Designing a nanobody against an HPr family phosphocarrier protein

Target, the HPr family protein from a Betaproteobacteria bacterium: MQTRLIELTNRLGLHARACAKIVRVASQFRCNISLVWNGRCASASSIMAVMLLAASVGATIRVETSGPDEAEAMTAMVELIAGQFGEDR

Starting nanobody, numbered straight along its chain rather than by an antibody scheme: QVKLQESGGGLVQPGESLTLSCAVSVRLTIGIQLGWYRQAPGKQREMVASILSFGDTKYLDSVKGRFTVSRDNTKNTVKLQMNSLKPEDTAIYYCNAIRYRDPSGDEYWGQGTQVTVSS

Predicted complex (target, then binder):
């Protein structure tokens, strides 16, 4: 199991498009991926669960990966989030 | 540790196309973001395009619809297709990589390639 703290730096935080990208990227891995913020835990396999976190810019998200490809999955989540979901602003 | 080498720059006429290529010295694995920046004389360097390992792209507003960034992870290259070139696109173009081992990332730059658009 791996755990990382990652700050949201994109302007809109975990808005619908960002959440969709999380789910799409997460679907490429066989491990369990979870996002934790403000006492809530969301599976990265569920766009509704991730959206319900309602994390805004500046929120520090705990990412957890557990399973066969947990290291690669963590790297992917770090790239996606730290790269601001590849968004224009 | 990561070396970037640009190629494909040159002198072209307005409305013509040019393809820039950048060779990357490491395998293009998950966690490596690639991109292109440019700097015109007397101007600050600006991001032109970027691409995440999962294909998500970002573009400078003035080049949207004319420029396309792509990456080939098997050939360790990133390319910038520049269509409908204008004199305002004249600049030194730099290849950029960010390797995310932690959220802050390690940033690397190429030496740059000159693109000149004249009539």
């Amino acid at each position: 199991m791996q755990t990382r703290l990652i700050e949201l730096t994109n302007r809109l935080g975990l808005h619908a498009r960002a959440c969709a990208k999380i789910v799409r990227v997460a679907s490429q891995f066989r491990c369990n991926i979870s996002l934790v913020w403000n006492g809530r835990c969301a599976s990265a396999s569920s766009i509704m669960a991730v959206m319900l976190l309602a994390a805004s810019v500046g929120a520090t998200i705990r990412v957890e990966t557990s399973g066969p490809d947990e290291a690669e999955a963590m790297t992917a989540m770090v790239e996606l989030i730290a790269g601001q979901f590849g968004e224009d602003r | 540790q990561v070396k970037l080498q640009e190629s494909g720059g040159g002198l072209v006429q307005p409305g013509e196309s040019l393809t820039l290529s950048c060779a990357v010295s490491v395998r293009l694995t998950i966690g490596i973001q690639l991109g292109w920046y440019r700097q015109a004389p007397g101007k600050q360097r600006e991001m032109v395009a970027s691409i995440l390992s999962f294909g998500d792209t970002k573009y400078l507003d003035s080049v949207k619809g004319r420029f396309t960034v792509s990456r080939d992870n098997t050939k360790n290259t990133v390319k910038l297709q520049m269509n409908s070139l204008k004199p305002e696109d004249t600049a030194i173009y730099y290849c950029n990589a960010i390797r995310y081992r932690d959220p802050s990332g390690d940033e690397y730059w190429g030496q740059g390639t000159q693109v000149t658009v004249s009539s």

However plausible they look, all structures and binding effects here are computed, not measured.

1. Q: Does F54→V improve or worsen predicted binding? A: It worsens it greatly. In the binder's CDR2 loop, F54 lies across target V25, Q28, F29 and A76, whereas valine reaches only V25 and Q28. Binder I30 also loses target F29, and binder L52 and K58 lose target G86 and D88, respectively. In this setting, the smaller side chain seems to leave a largely hydrophobic patch poorly covered. The starting design remains the parent, the best so far, on which the next candidate is built.

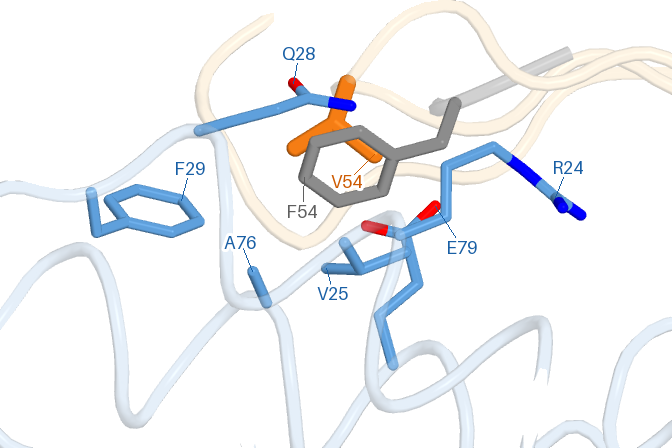
F54→V beside target V25, Q28, F29 and A76, with the old side chain gray, the new one orange and target residues blue. Each close-up shows one of several predicted models, with close polar atoms joined by dashes; the text counts only contacts that most of the models share.

2. Q: Is the Q33→E + K58→S candidate expected to bind better than the parent? A: Yes, it is the better binder in the prediction. In CDR1, Q33 only grazes target E79 and G83, while glutamate forms a salt bridge with target R89. In CDR2, K58 rests against target G86, E87 and D88 and hydrogen-bonds to the E87 backbone; serine hardly reaches them. The new charge pair may outweigh that loss, but the swaps come together, so neither can claim the credit. Both are carried forward.

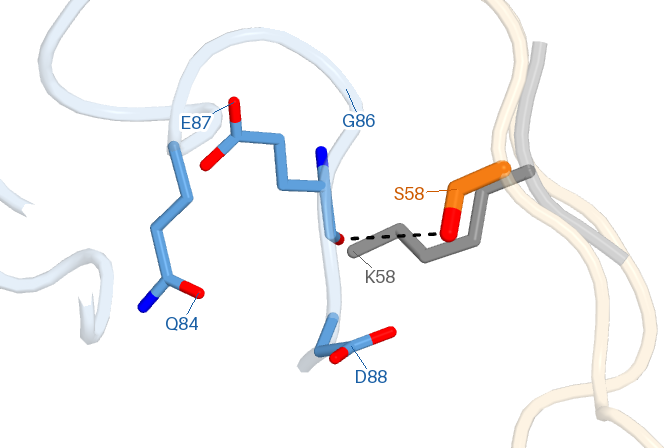
K58→S near target G86, E87 and D88.

3. Q: Is F54→P + P103→S predicted to strengthen or weaken binding? A: It is predicted to weaken it sharply. In the parent, F54 covers target V25, Q28, F29 and A76, and P103 in CDR3 skims target R4, L5, V78 and A82. The candidate cannot be placed reliably, so its contacts are unknown. Proline at 54 removes the aromatic ring and could distort CDR2, though the other swap may contribute. The parent stays.

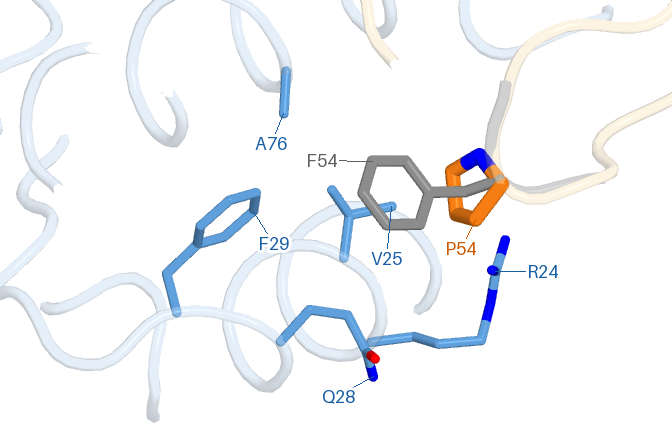
F54→P laid onto the parent's pose, near target V25, Q28, F29 and A76.

4. Q: Is the interaction likely to be reinforced by E33→Y? A: No, it is likely to be badly undermined. Tyrosine leans on target G83 and R89, and binder Y100 gains a hydrogen bond to the backbone of target A82, but the salt bridge from E33 to target R89 is gone. This suggests that a negative charge suits the arginine much better than a large neutral ring. E33 is retained.

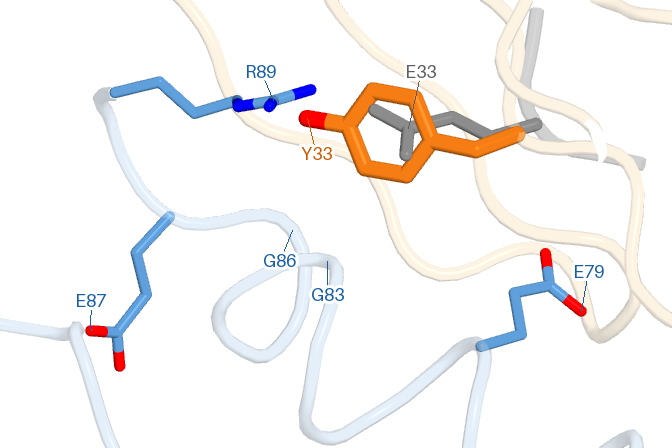
E33→Y beside target G83 and R89.

5. Q: If F54→V were made on the present parent, would predicted binding suffer? A: No, it would improve. Valine gives up target A76, stays against V25 and F29, and hydrogen-bonds to Q28 through its backbone. Binder I30 trades target A76 for E72, and binder Y100 loses target V78. New hydrogen bonds join framework residue Y37 to target R89 and binder S58 to target K21. The same swap fares badly in candidate 1, so E33 and S58 may let the binder settle differently around the smaller residue. A swap's value can depend on the rest of the sequence. V54 is carried forward.

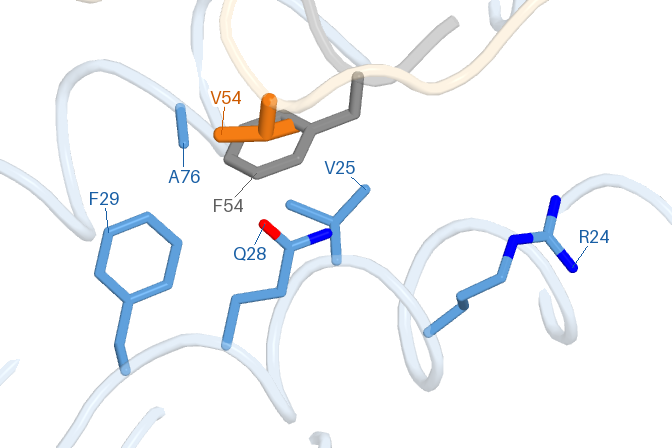
F54→V near target V25, Q28, F29 and A76.

6. Q: With R101→S, is modelled binding tightened or loosened? A: Seemingly neither. At this CDR3 position, neither arginine nor serine keeps a lasting contact with the target, which probably explains why removing a long, charged side chain matters so little. The parent keeps R101.

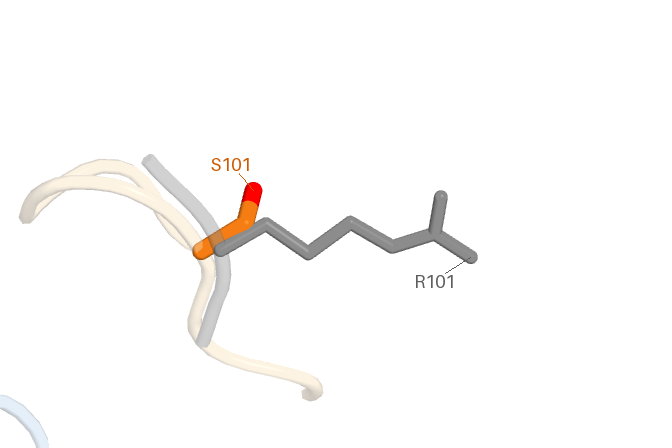
R101→S, with no target residue close enough to be drawn.

7. Q: Does E33→D + Y100→M improve or worsen predicted binding? A: It worsens it greatly. In the parent, E33 touches target E79 and pairs with R89, while Y100 in CDR3 lies on target E79 and A82. No dependable arrangement emerges for the candidate. Aspartate keeps the charge with less reach, and methionine replaces a flat ring with a flexible chain; either could be responsible. Neither is kept.

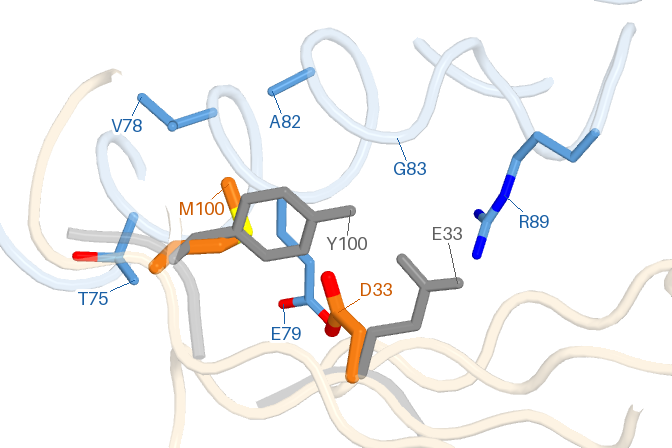
E33→D + Y100→M laid onto the parent's pose, near target E79, A82 and R89.

8. Q: Is the Y100→L candidate expected to bind better than the parent? A: No, it is predicted to be a far poorer binder. This swap alone is enough to leave the binder's position uncertain. Tyrosine's broad ring probably covers the target helix at E79 and A82 in a way that leucine cannot, so hydrophobic character alone appears insufficient. Y100 stays.

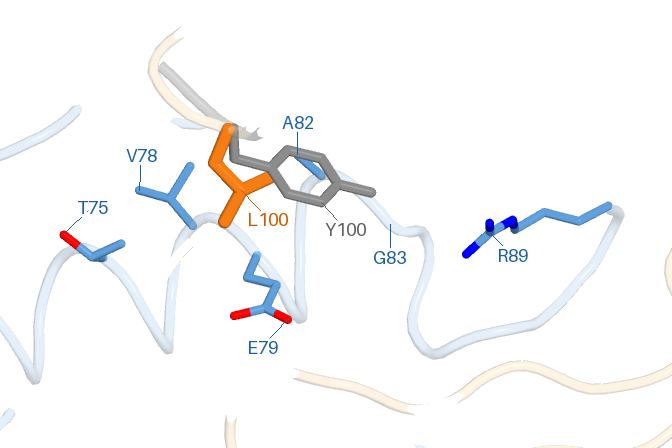
Y100→L laid onto the parent's pose, near target V78, E79 and A82.

9. Q: Is S53→Y predicted to strengthen or weaken binding? A: It is predicted to weaken it severely. In CDR2, S53 hydrogen-bonds to target E79 through both its backbone and its side chain. Tyrosine only brushes E79, and binder Y37 loses its bond to target R89. Although tyrosine also has a hydroxyl, it probably holds it too far from the backbone to grip the carboxylate in the same way. S53 is retained.

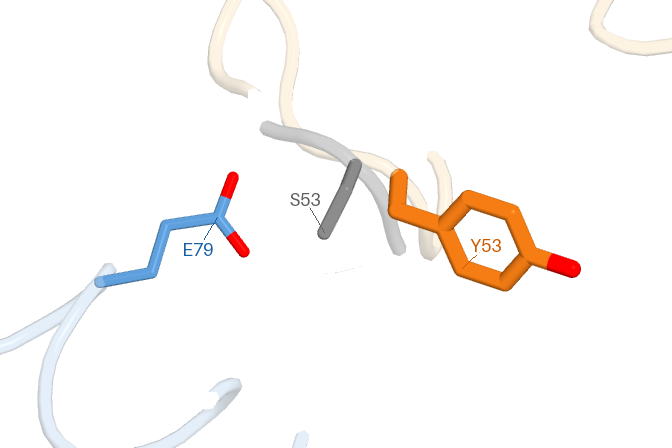
S53→Y beside target E79.

10. Q: Is the interaction likely to be reinforced by P103→T? A: Yes, likely reinforced. Proline has no persistent target contact in this parent, whereas threonine rests against R4 on a target strand. Binder D102 no longer lies snugly against R4, but binder V54 gains close contact with target Q28 and binder Y100 regains target V78. Releasing proline's backbone constraint may help CDR3 fit the surface. T103 joins the parent.

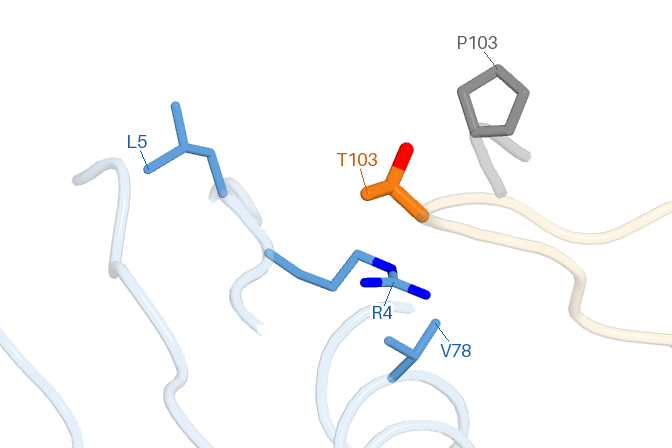
P103→T near target R4, L5 and V78, with the old binder laid onto the new pose.

11. Q: If T57→I were made, would predicted binding suffer? A: No, it would hold about steady. In CDR2, the backbone of T57 hydrogen-bonds to target K21, while isoleucine has no stable contact. Binder G31 and E33 also lose their interactions with target E79, and binder V54 slips from target Q28. The contacts do not explain why these losses cost so little. The parent keeps T57.

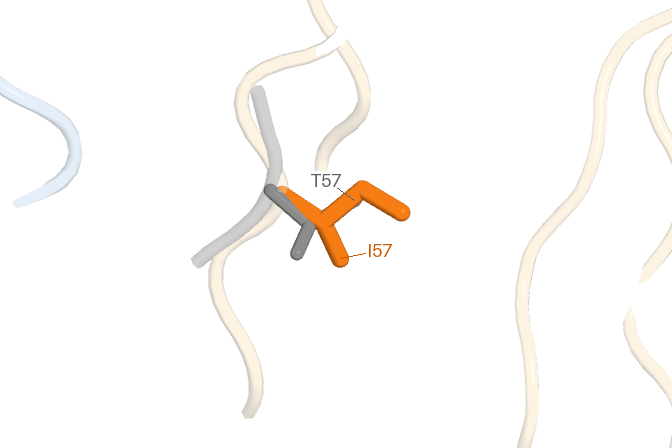
T57→I, with no target residue near enough to be shown.

12. Q: With G31→P + L52→F, is modelled binding tightened or loosened? A: Greatly loosened, by the look of it. In the parent, the backbone of G31 in CDR1 hydrogen-bonds to target E79, and L52 in CDR2 nestles against target E79 and L80. The candidate finds no trustworthy placement. Proline has no backbone NH to donate, and phenylalanine may crowd the helix, but their effects cannot be separated. Both swaps are dropped.

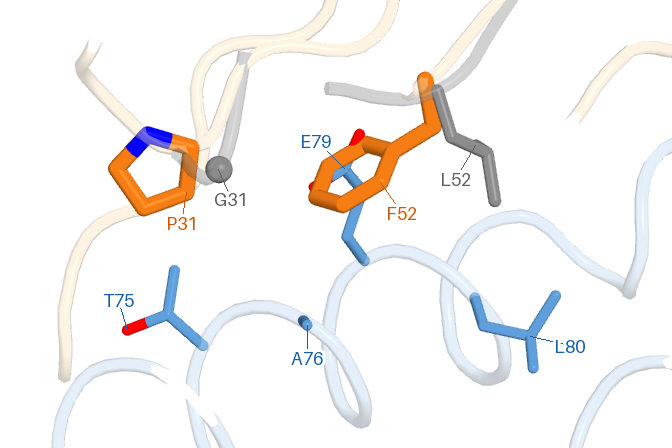
G31→P + L52→F laid onto the parent's pose, near target E79 and L80.

13. Q: Does L52→Q + T103→P improve or worsen predicted binding? A: It worsens it considerably. Glutamine still meets target E79 and L80, though a polar amide may suit L80 less well than leucine does. Proline gives up target R4 and only skirts L5, V78 and A82. Binder Y100 loses target V78, while binder S58 gains a hydrogen bond to the target F85 backbone. Undoing the gain of candidate 10 probably accounts for part of the drop, and glutamine's share is unknown. The parent is unchanged.

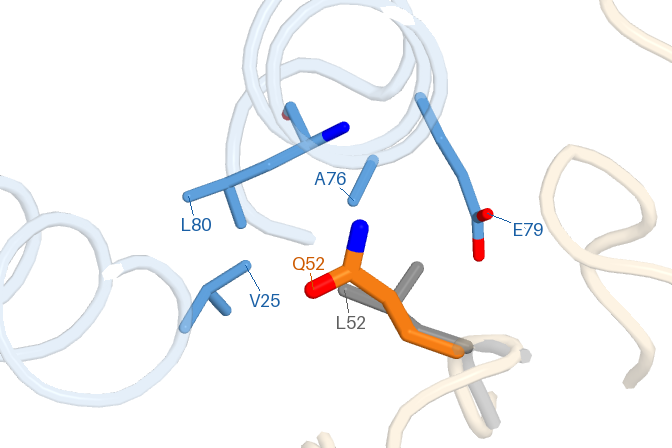
L52→Q beside target E79 and L80.

14. Q: Is the N96→H + D102→L candidate expected to bind better than the parent? A: No, it is a poorer binder in the prediction. Both positions are in CDR3. Asparagine and histidine at 96 alike make only glancing contact with target R89. D102 forms a salt bridge with target R4, whereas leucine just grazes R4 and V78. Binder Y37 and V54 also lose target R89 and Q28, respectively. The missing charge pair is a plausible cause, though it is not tested alone. Neither swap is kept.

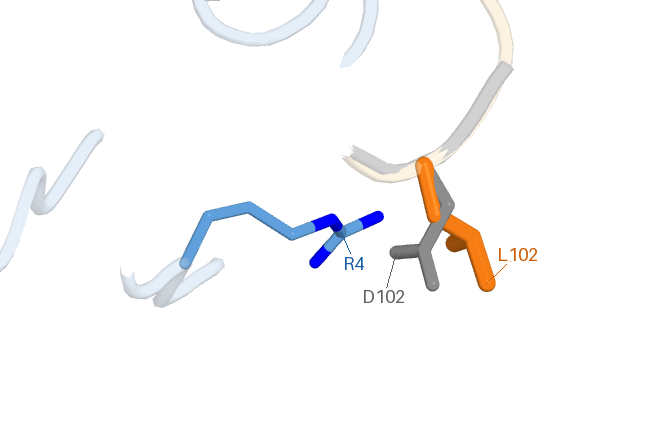
D102→L beside target R4.

15. Q: Is D56→F predicted to strengthen or weaken binding? A: It is predicted to weaken it greatly. In CDR2, D56 forms salt bridges with target K21 and R24. Phenylalanine touches both, along with V25 and L80, but cannot balance their positive charges. Binder I30, E33 and Y37 also lose contacts with target E72, E79 and R89, respectively. Extra hydrophobic contact seems a poor exchange for charge pairing here. D56 stays.

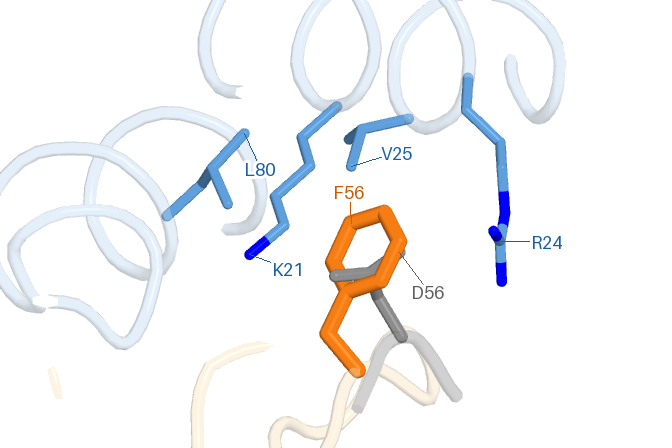
D56→F among target K21, R24, V25 and L80.

16. Q: Is the interaction likely to be reinforced by G31→P + S50→K? A: No, it is likely to be severely undermined. The parent's G31 bonds to target E79 through its backbone, while S50 in CDR2 sits at the fringe of target G86. The candidate's position is unresolved. As in candidate 12, proline removes a hydrogen-bond donor, but again it has company, and the long, charged lysine could also interfere. The parent stands.

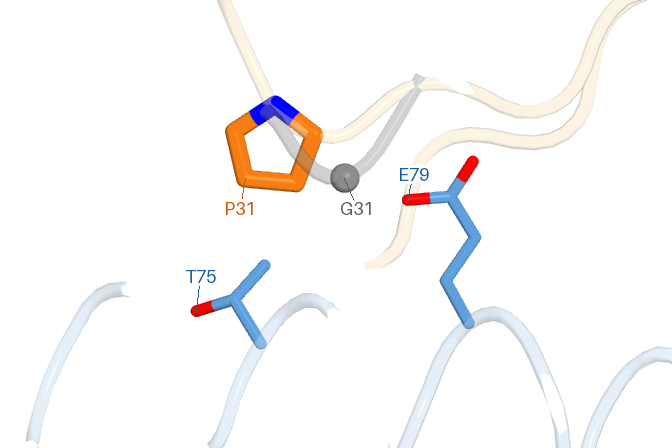
G31→P laid onto the parent's pose, near target T75 and E79.

17. Q: If S58→W were made, would predicted binding suffer? A: Yes, badly. S58 hydrogen-bonds to target K21 and sits against G86. Tryptophan stays on G86 and bonds to its backbone, but gives up K21. Binder I30, Y37 and L52 lose target F29, R89 and L80, respectively. Such scattered losses suggest that the bulky, rigid ring shifts the binder. S58 is retained.

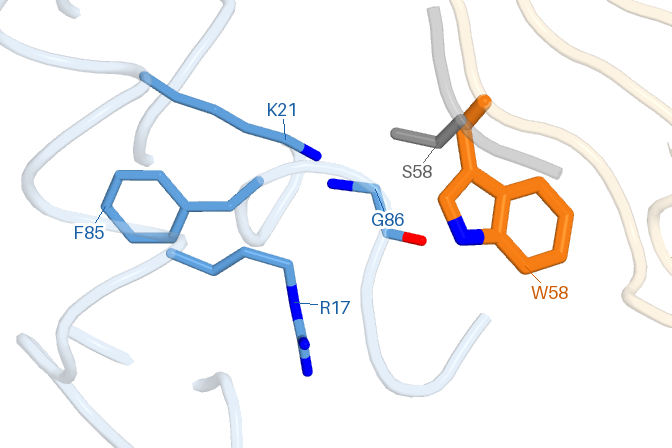
S58→W near target K21, F85 and G86.

18. Q: With I30→S + S58→L, is modelled binding tightened or loosened? A: Much loosened, it appears. In the parent, I30 in CDR1 fits against target F29, E72, T75 and A76, and S58 meets target K21 and G86. The candidate yields no reliable complex. Serine at 30 sheds hydrophobic surface, and leucine at 58 has no hydroxyl to offer K21, so either or both may be to blame. Neither is carried forward.

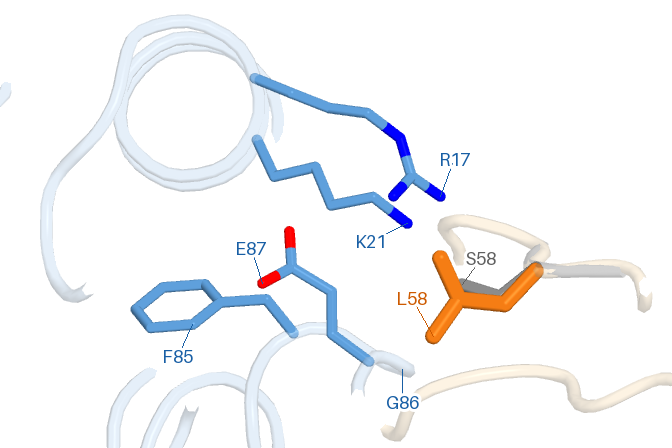
S58→L laid onto the parent's pose, near target K21, F85 and G86.

19. Q: Does V54→W improve or worsen predicted binding? A: It worsens it greatly. Valine sits against target V25, Q28 and F29. Tryptophan keeps V25 but otherwise lies on A76, E79 and L80, while binder I30, E33 and Y37 lose contacts with target E72, E79 and R89, respectively. Phenylalanine is accommodated here in earlier parents, but the larger ring seems to need a different spot, unsettling its neighbours. V54 stays.

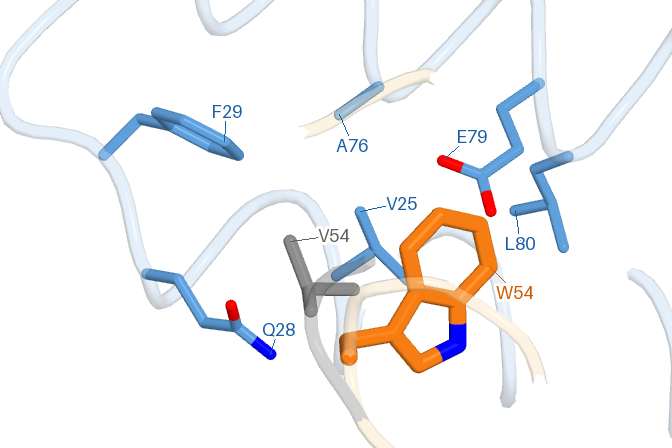
V54→W among target V25, Q28, F29, A76, E79 and L80.

The best design overall is candidate 10, carrying Q33→E + F54→V + K58→S + P103→T. It is predicted to bind far better than the starting nanobody, and its interface is modelled with confidence.

Final sequence: QVKLQESGGGLVQPGESLTLSCAVSVRLTIGIELGWYRQAPGKQREMVASILSVGDTSYLDSVKGRFTVSRDNTKNTVKLQMNSLKPEDTAIYYCNAIRYRDTSGDEYWGQGTQVTVSS

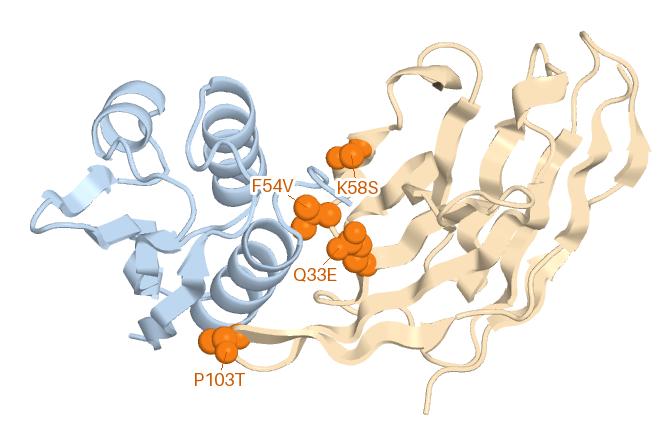
The final complex, with the target pale blue, the binder pale orange and side chains that differ from the start as orange spheres.

Against this target, the predictions favor a close fit to the helices, flanked by acidic binder residues facing the target's positive charges. Binder E33 pairs with target R89, which framework residues Y37 and M47 also hold. Binder D56 pairs with target K21 and R24 and, on less direct evidence, D102 is useful opposite target R4.

Around target E79, they favor a small hydrogen-bonding serine at binder position 53 and an aromatic tyrosine at 100. Binder G31, I30 and L52 supply a backbone donor and hydrophobic contact, though each is changed only alongside another swap. Valine is preferred at 54, against target V25, Q28 and F29, but only once E33 and S58 are present. Serine suits 58, near target K21, and threonine suits 103 better than proline. Positions 57 and 101 tolerate the swaps tried.

The predictions argue against replacing the acids at 33 and 56 with aromatic rings, putting bulky rings at 53 or 58, using tryptophan at 54, and trading Y100 for leucine. Proline at 31 or 54 also calls for caution, although it appears only in paired swaps.